The starting design is a 92-residue minibinder that lays helices 1 and 3 against its target, a four-helix bundle copper-binding protein from Pseudomonadota.

Target: MSQSSHSEHATQTCIDACNLCHQICLHTAMTHCIETSGKHVKAKHLRLMINCAEICQTTGNFQLTGSHFLPRLYELCAEICEACAAECDEIGDMNDCAVACQKCADRCRQMLGAQQ

Starting design: QHEDSEYREFYRRLKRRFFRIMDEMYREFNEEISDPEFKEKYKKFKRQLEESSGENAFRIFIEFLRFVQEFEFREEFKKKGGGKKKKKKKKK

Modelled complex:
Amino acid sequence: MSQSSHSEHATQTCIDACNLCHQICLHTAMTHCIETSGKHVKAKHLRLMINCAEICQTTGNFQLTGSHFLPRLYELCAEICEACAAECDEIGDMNDCAVACQKCADRCRQMLGAQQ
Amino acid sequence: QHEDSEYREFYRRLKRRFFRIMDEMYREFNEEISDPEFKEKYKKFKRQLEESSGENAFRIFIEFLRFVQEFEFREEFKKKGGGKKKKKKKKK
């Protein structure tokens, strides 16, 4: 097998998950959370969502450029996304964001297992 | 109160991981390519991170990652022949 088409597909799927998580976290924080107010705009919650959006965007970019530092980013990104998903579930009314974060985390952890 | 403690501890753990990741990236990059610009920027980012609060540490770390990516790209370009066409000034 001289081609890694399965690896390329898994990488693209992870890139897509990172991009979607970045977009949904940022959009949800700056629209839905702000408009809903209350517990949706607690500084701790908004900061975690913004940090999650940032690490997802950065991890996506590292994947697009093929950085050999990816294993370190995958683990960090997964952990932050898991924390963000859990907080979104706890606060409620953010199902799309929680799902996107968890999916991104799962994809990042899958990439770690494949790269051993 | 418990939620505030967990939040602060979460970001303290992240800051410690930022230092570890930053050190690992520096060692790996410096072993392959010893570059004074990279060393100077690494020291500046590390100092900024040391002086930061947990909340500001995340922004500083993201900026460091963007710098690493930019530098990685520049070095990849050099390896693919960017330096093959250096001119010598031999004629006068």

On binder helix 1, F10, L14 and F18 cover target L48, A83, I80 and L76, while M25 and F29 meet target F69. On helix 3, F58, I62 and L65 follow the target surface from N51 to F62, and Q69 and E72 hydrogen-bond around target N61 to H68. All structures and binding outcomes here are computational predictions, not measurements. Each step edits the best design so far, called the reference, and is compared with it.

Step 1, F10L/E55D, lowers predicted affinity. Binder F10 rests on target L48 and A83, which the smaller leucine hardly reaches. D55 keeps the salt bridge to target R47, although binder Y7 loses its hydrogen bond there. Thinner hydrophobic packing may outweigh a new salt bridge from binder R13 to target E79.

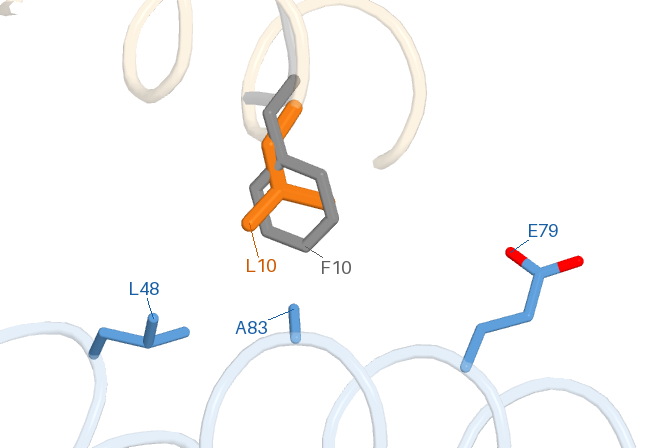
F10L beside target L48, E79 and A83, with the old side chain gray, the new one orange and target residues blue. In every panel, a dashed line is a polar contact in that particular model; the description keeps to bonds found in a majority of the models.

With Q1M/Q69H in step 2, predicted affinity is higher, and both edits enter the reference. Binder Q1 has no stable contact, whereas M1 lies against target L48 and hydrogen-bonds through its backbone to target E87. H69 gives up glutamine's bond to the target N61 backbone but keeps the one to T65, and its ring contacts target N61, F62 and T65. Added packing at either site could account for the gain.

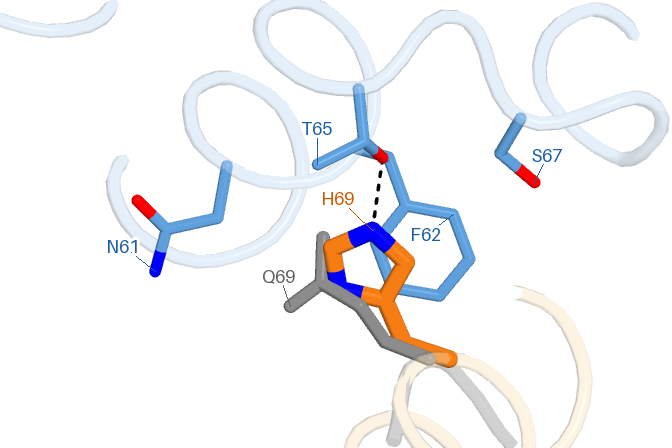
Q69H with target N61, F62, T65 and S67.

Step 3 introduces H2R/Y7E/F61W, and predicted affinity is lower. Binder H2 hydrogen-bonds to target E90, but R2 finds no lasting partner. E7 replaces tyrosine's hydrogen bond to target R47 with a salt bridge, and W61 touches target L76 as phenylalanine does. Binder F10 also loses contact with target I80, so the new charge pair apparently fails to offset the losses.

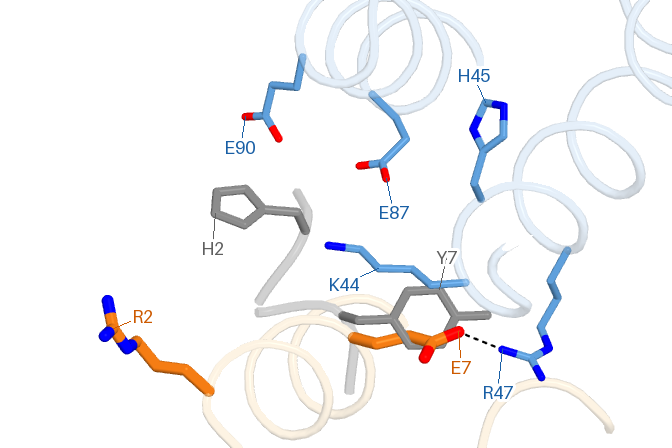
Y7E and H2R with target K44, H45, R47, E87 and E90.

Y7L/E28M, in step 4, leaves predicted affinity about the same, and the reference stands. Binder L7 stays against target K44 without the hydrogen bond to target R47. M28 stays against target F69 without the salt bridge to target R72. Both polar links seem dispensable here, though opposing effects could cancel.

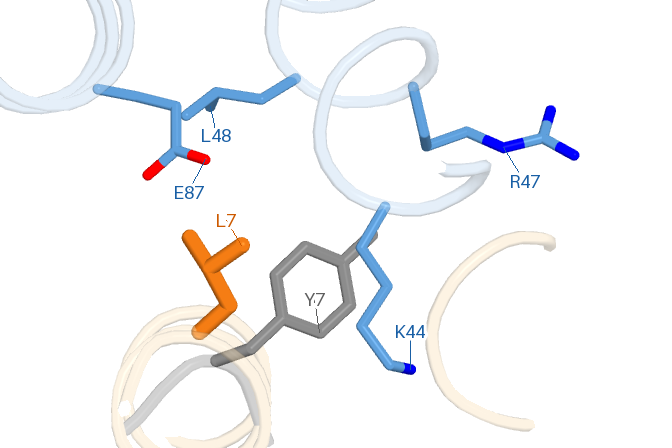
Y7L with target K44, R47, L48 and E87.

For N56E/F73I in step 5, predicted affinity is higher, making this the new reference. Binder position 56 has no persistent target contact as either residue. F73 has none either, but I73 settles against target T65. The branched side chain may fit better beside the threonine, although an indirect effect of E56 cannot be excluded.

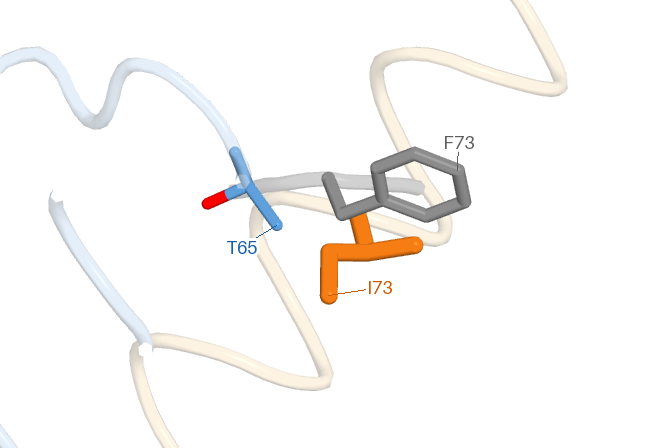
F73I with target T65.

Step 6, E28Q/I62Y/E76S, gives far lower predicted affinity, and the complex cannot be modelled reliably. In the reference, binder E28 contacts target F69 and R72, I62 sits against target E54 and I55, and E76 has no regular partner. Since step 4 tolerates an uncharged residue 28, crowding by the bulky Y62 is a plausible but untested cause.

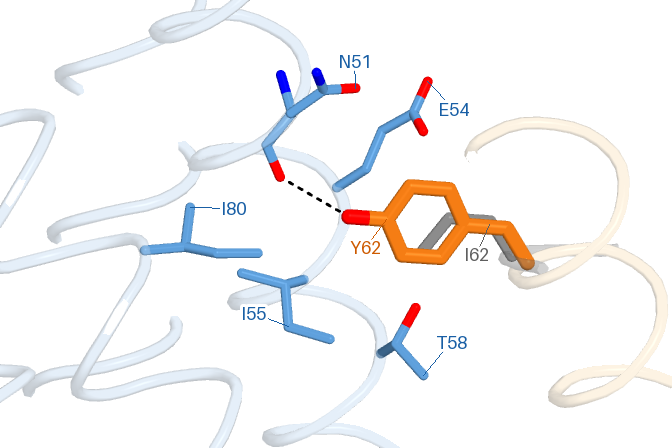
I62Y with target N51, E54, I55, T58 and I80.

After M25K/L65V/E72K in step 7, predicted affinity is again far lower, with no trustworthy binding arrangement. The edits put a charge where binder M25 meets target F69 and shorten the side chain lying against target T58, F62 and L73. They also reverse the charge of binder E72, which hydrogen-bonds to target S67 and the H68 backbone. Any of these could be disruptive.

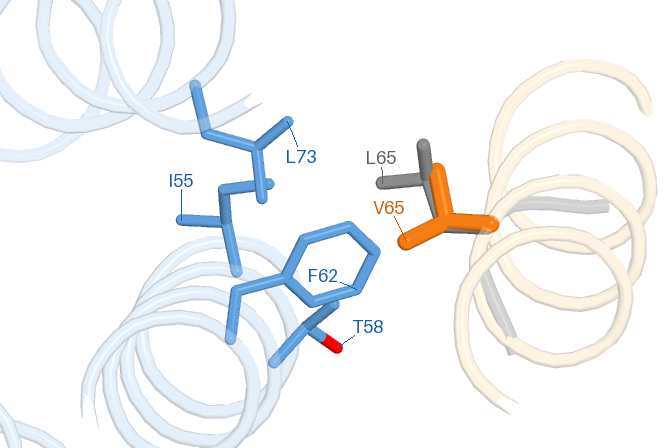
L65V, laid onto the earlier design's pose, with target I55, T58, F62 and L73.

Step 8 tests F10Y/F77K and yields lower predicted affinity. Binder F10 now lies against target E79, I80 and A83, whereas Y10 contacts L48 and A83. Binder Y11 and R17 lose packing against target N51 and L76, respectively. Residue 77 has no consistent target contact in either form, and the contacts do not show which edit is responsible.

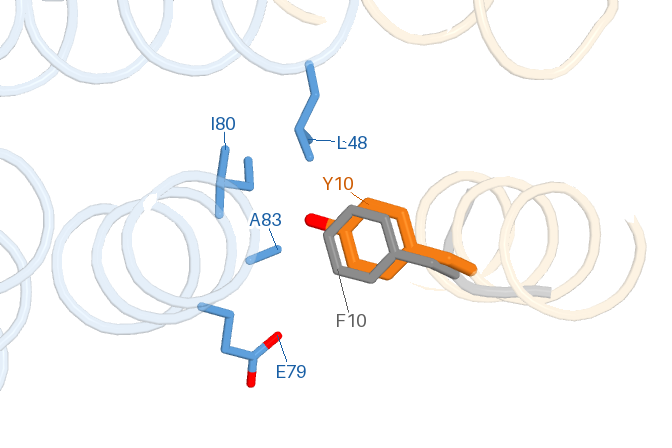
F10Y with target L48, E79, I80 and A83.

With K88R/K89M in step 9, predicted affinity is essentially unchanged, and the edits are not kept. Both positions lie in the binder's lysine-rich tail and do not engage the target before or after, which fits the neutral result.

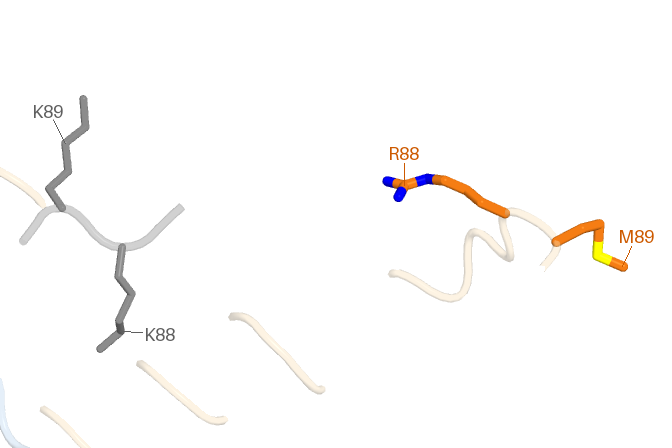
K88R and K89M, with the old binder laid onto the new pose and no target residue close enough to draw.

Step 10, E3Q/F10M/F29W, lowers predicted affinity. Binder Q3 removes a like-charge approach to target E90 and hydrogen-bonds to target K42 and E90. W29 keeps the contact with target F69, though binder E28 loses its own. M10 only grazes target L48 and A83, suggesting, as with leucine, that a non-aromatic side chain fills this site poorly.

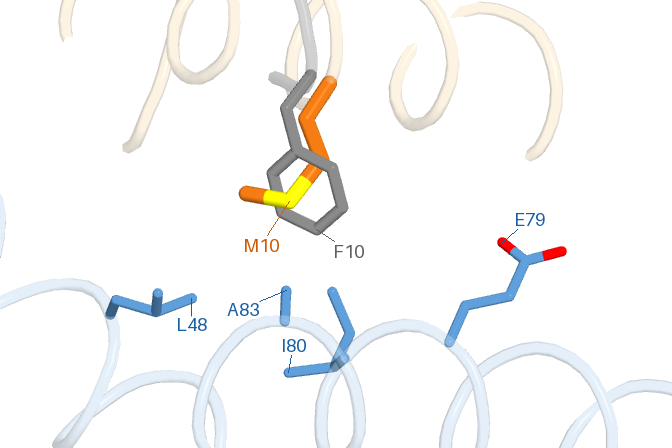
F10M with target L48, E79, I80 and A83.

Step 11 combines F10Y/R17E/F61M, and predicted affinity is higher, so all three are carried forward. Binder Y10 again contacts target L48 and A83, and this time binder Y7 gains packing on target L48 and E87 and a hydrogen bond to E87. Other changes look unfavorable: E17 loses arginine's salt bridge to target E79 and sits near the like-charged target E75, while M61 leaves target L76. Better seating of Y7 may compensate, but given step 8, the gain cannot be assigned to F10Y alone.

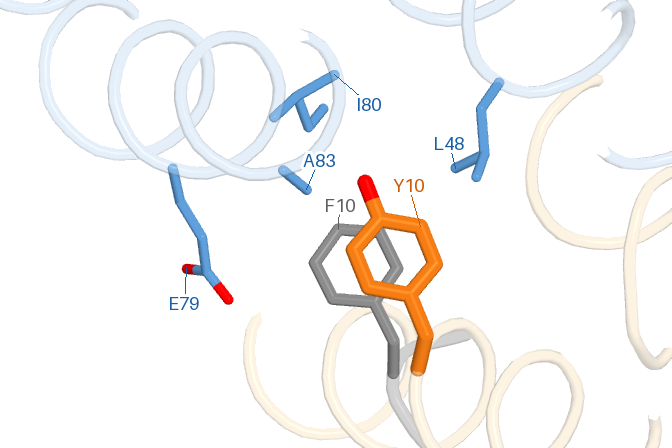
F10Y with target L48, E79, I80 and A83.

For E24D/E72Y in step 12, predicted affinity is far lower. Binder D24 preserves the salt bridge to target R72. Y72 trades glutamate's hydrogen bonds to target S67 and H68 for one to the G66 backbone, and loses contact with target F69. The ring probably suits this loop less well than a carboxylate, though the salt bridge from binder R20 to target E75 also disappears.

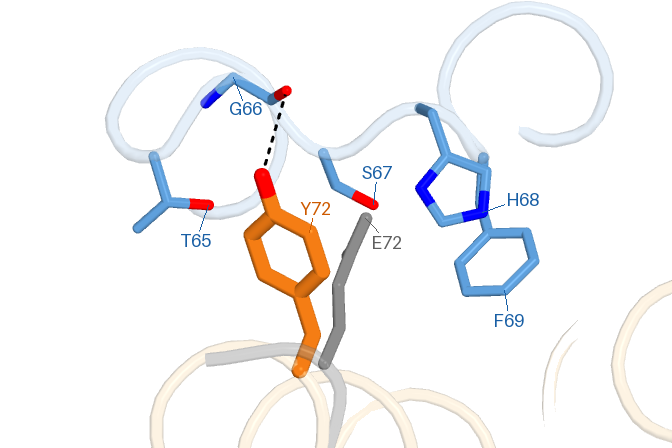
E72Y with target T65, G66, S67, H68 and F69.

E24F/L65I, in step 13, gives lower predicted affinity. Binder F24 lies against target F69 and R72 but cannot form glutamate's salt bridge to R72. I65 retains target F62 and L73 while losing T58, and binder I62 loses target E54. Either the missing charge pair or isoleucine's different branching could be responsible.

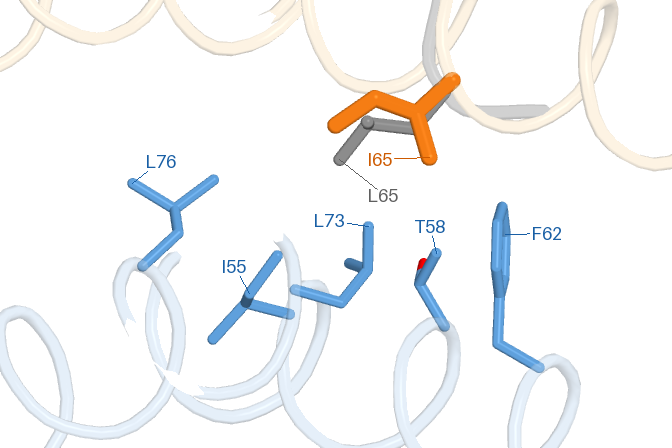
L65I with target I55, T58, F62, L73 and L76.

Step 14 makes H69Y/E72F, and predicted affinity is far lower. Binder Y69 keeps histidine's packing against target N61, F62 and T65 but not its hydrogen bond to T65. F72 cannot hydrogen-bond through its side chain and merely brushes target T65 and H68. Losing polar anchors at both positions probably explains the large drop.

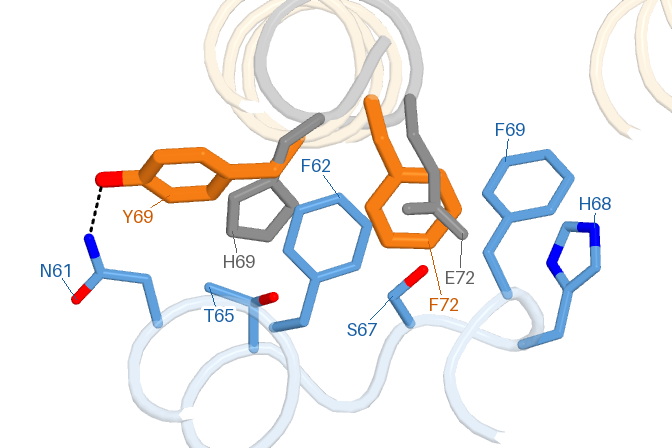
H69Y and E72F with target N61, F62, T65, S67, H68 and F69.

With Y11Q/E72L in step 15, predicted affinity is lower. Binder Y11 packs against and hydrogen-bonds to target N51, whereas Q11 makes no sustained contact. L72 touches target F69 but forfeits the bonds to target S67 and H68, and binder Y7 loses target E87. The decline is milder than with a ring at position 72, perhaps because leucine is easier to accommodate, though the accompanying edits differ.

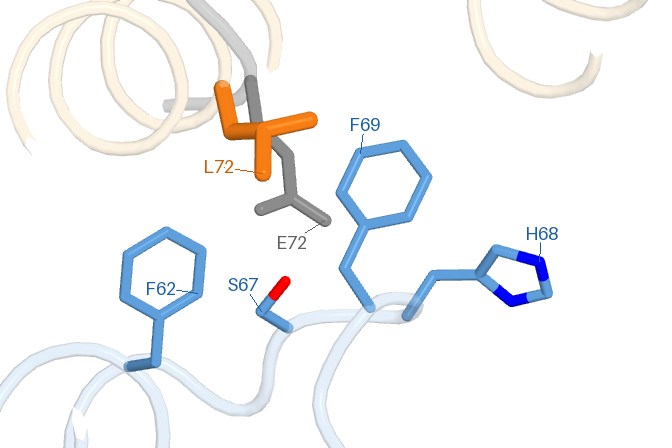
E72L with target F62, S67, H68 and F69.

Step 16, F18L/E28M, lowers predicted affinity. Binder L18 still contacts target L76, and M28 rests on target F69, which E28 now only skims. These contacts do not explain the decline. Since E28M appears in the neutral step 4, the smaller side chain at position 18 is the likelier cause.

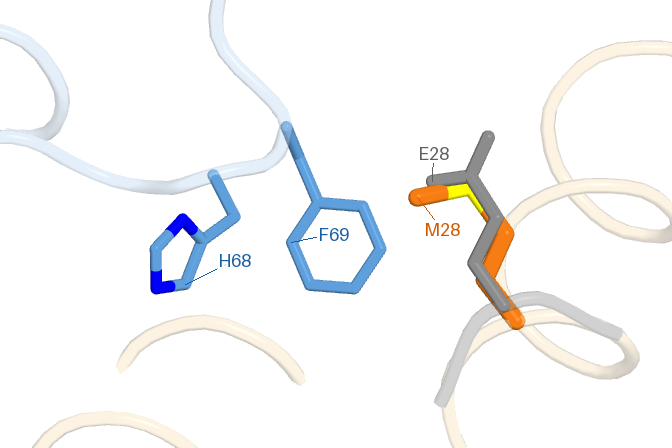
E28M with target H68 and F69.

For E28L/F29L/L65V in step 17, predicted affinity is lower. Binder L28 and L29 both contact target F69, but V65 loses target L73 and scarcely reaches T58 and F62. Valine appears too short for this patch, consistent with step 7, although neither step isolates it.

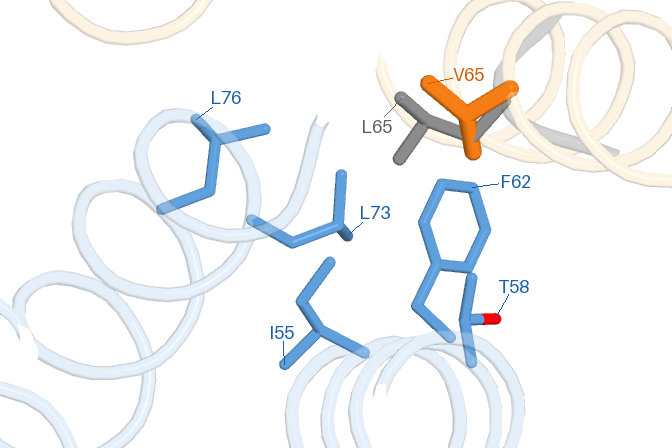
L65V with target I55, T58, F62, L73 and L76.

The best design overall comes from step 11 and carries Q1M/F10Y/R17E/N56E/F61M/Q69H/F73I. Its interface is modelled with confidence, and its predicted affinity is far higher than that of the starting design.

Final design: MHEDSEYREYYRRLKREFFRIMDEMYREFNEEISDPEFKEKYKKFKRQLEESSGEEAFRIMIEFLRFVHEFEIREEFKKKGGGKKKKKKKKK

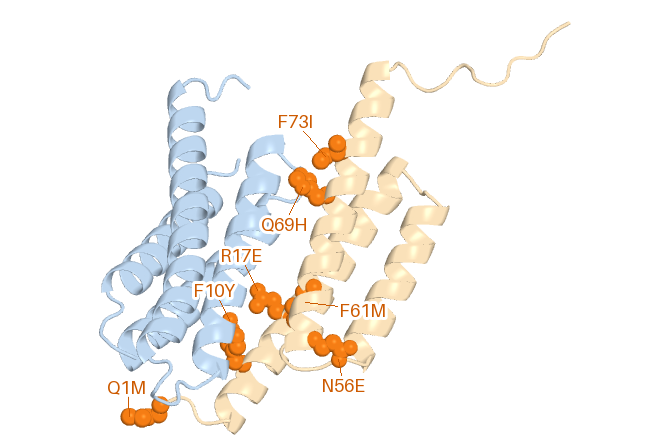
The final complex, with the target pale blue, the binder pale orange and side chains that differ from the start as orange spheres.

For this target, the predictions favor close hydrophobic packing flanked by polar anchors, although every edit is tested in combination. On binder helix 1, they favor an aromatic residue at position 10 over target L48 and A83, Y11 at target N51, and F18 against target L76. Binder Y7 reaches target E87, M25 and F29 cover target F69, and an acidic residue 24 pairs with target R72. On helix 3, they favor I62 against target E54 and I55, leucine at 65 against target T58, F62 and L73, and H69 and I73 at target T65. The most consistent preference is for binder E72, hydrogen-bonded to target S67 and the H68 backbone: every variant replacing it has lower predicted affinity.

The predictions argue against aromatic, aliphatic or positive replacements at binder position 72, valine or isoleucine at 65, leucine or methionine at 10, and possibly added bulk at 62. Edits at binder positions 88 and 89, away from the target, offer no predicted benefit.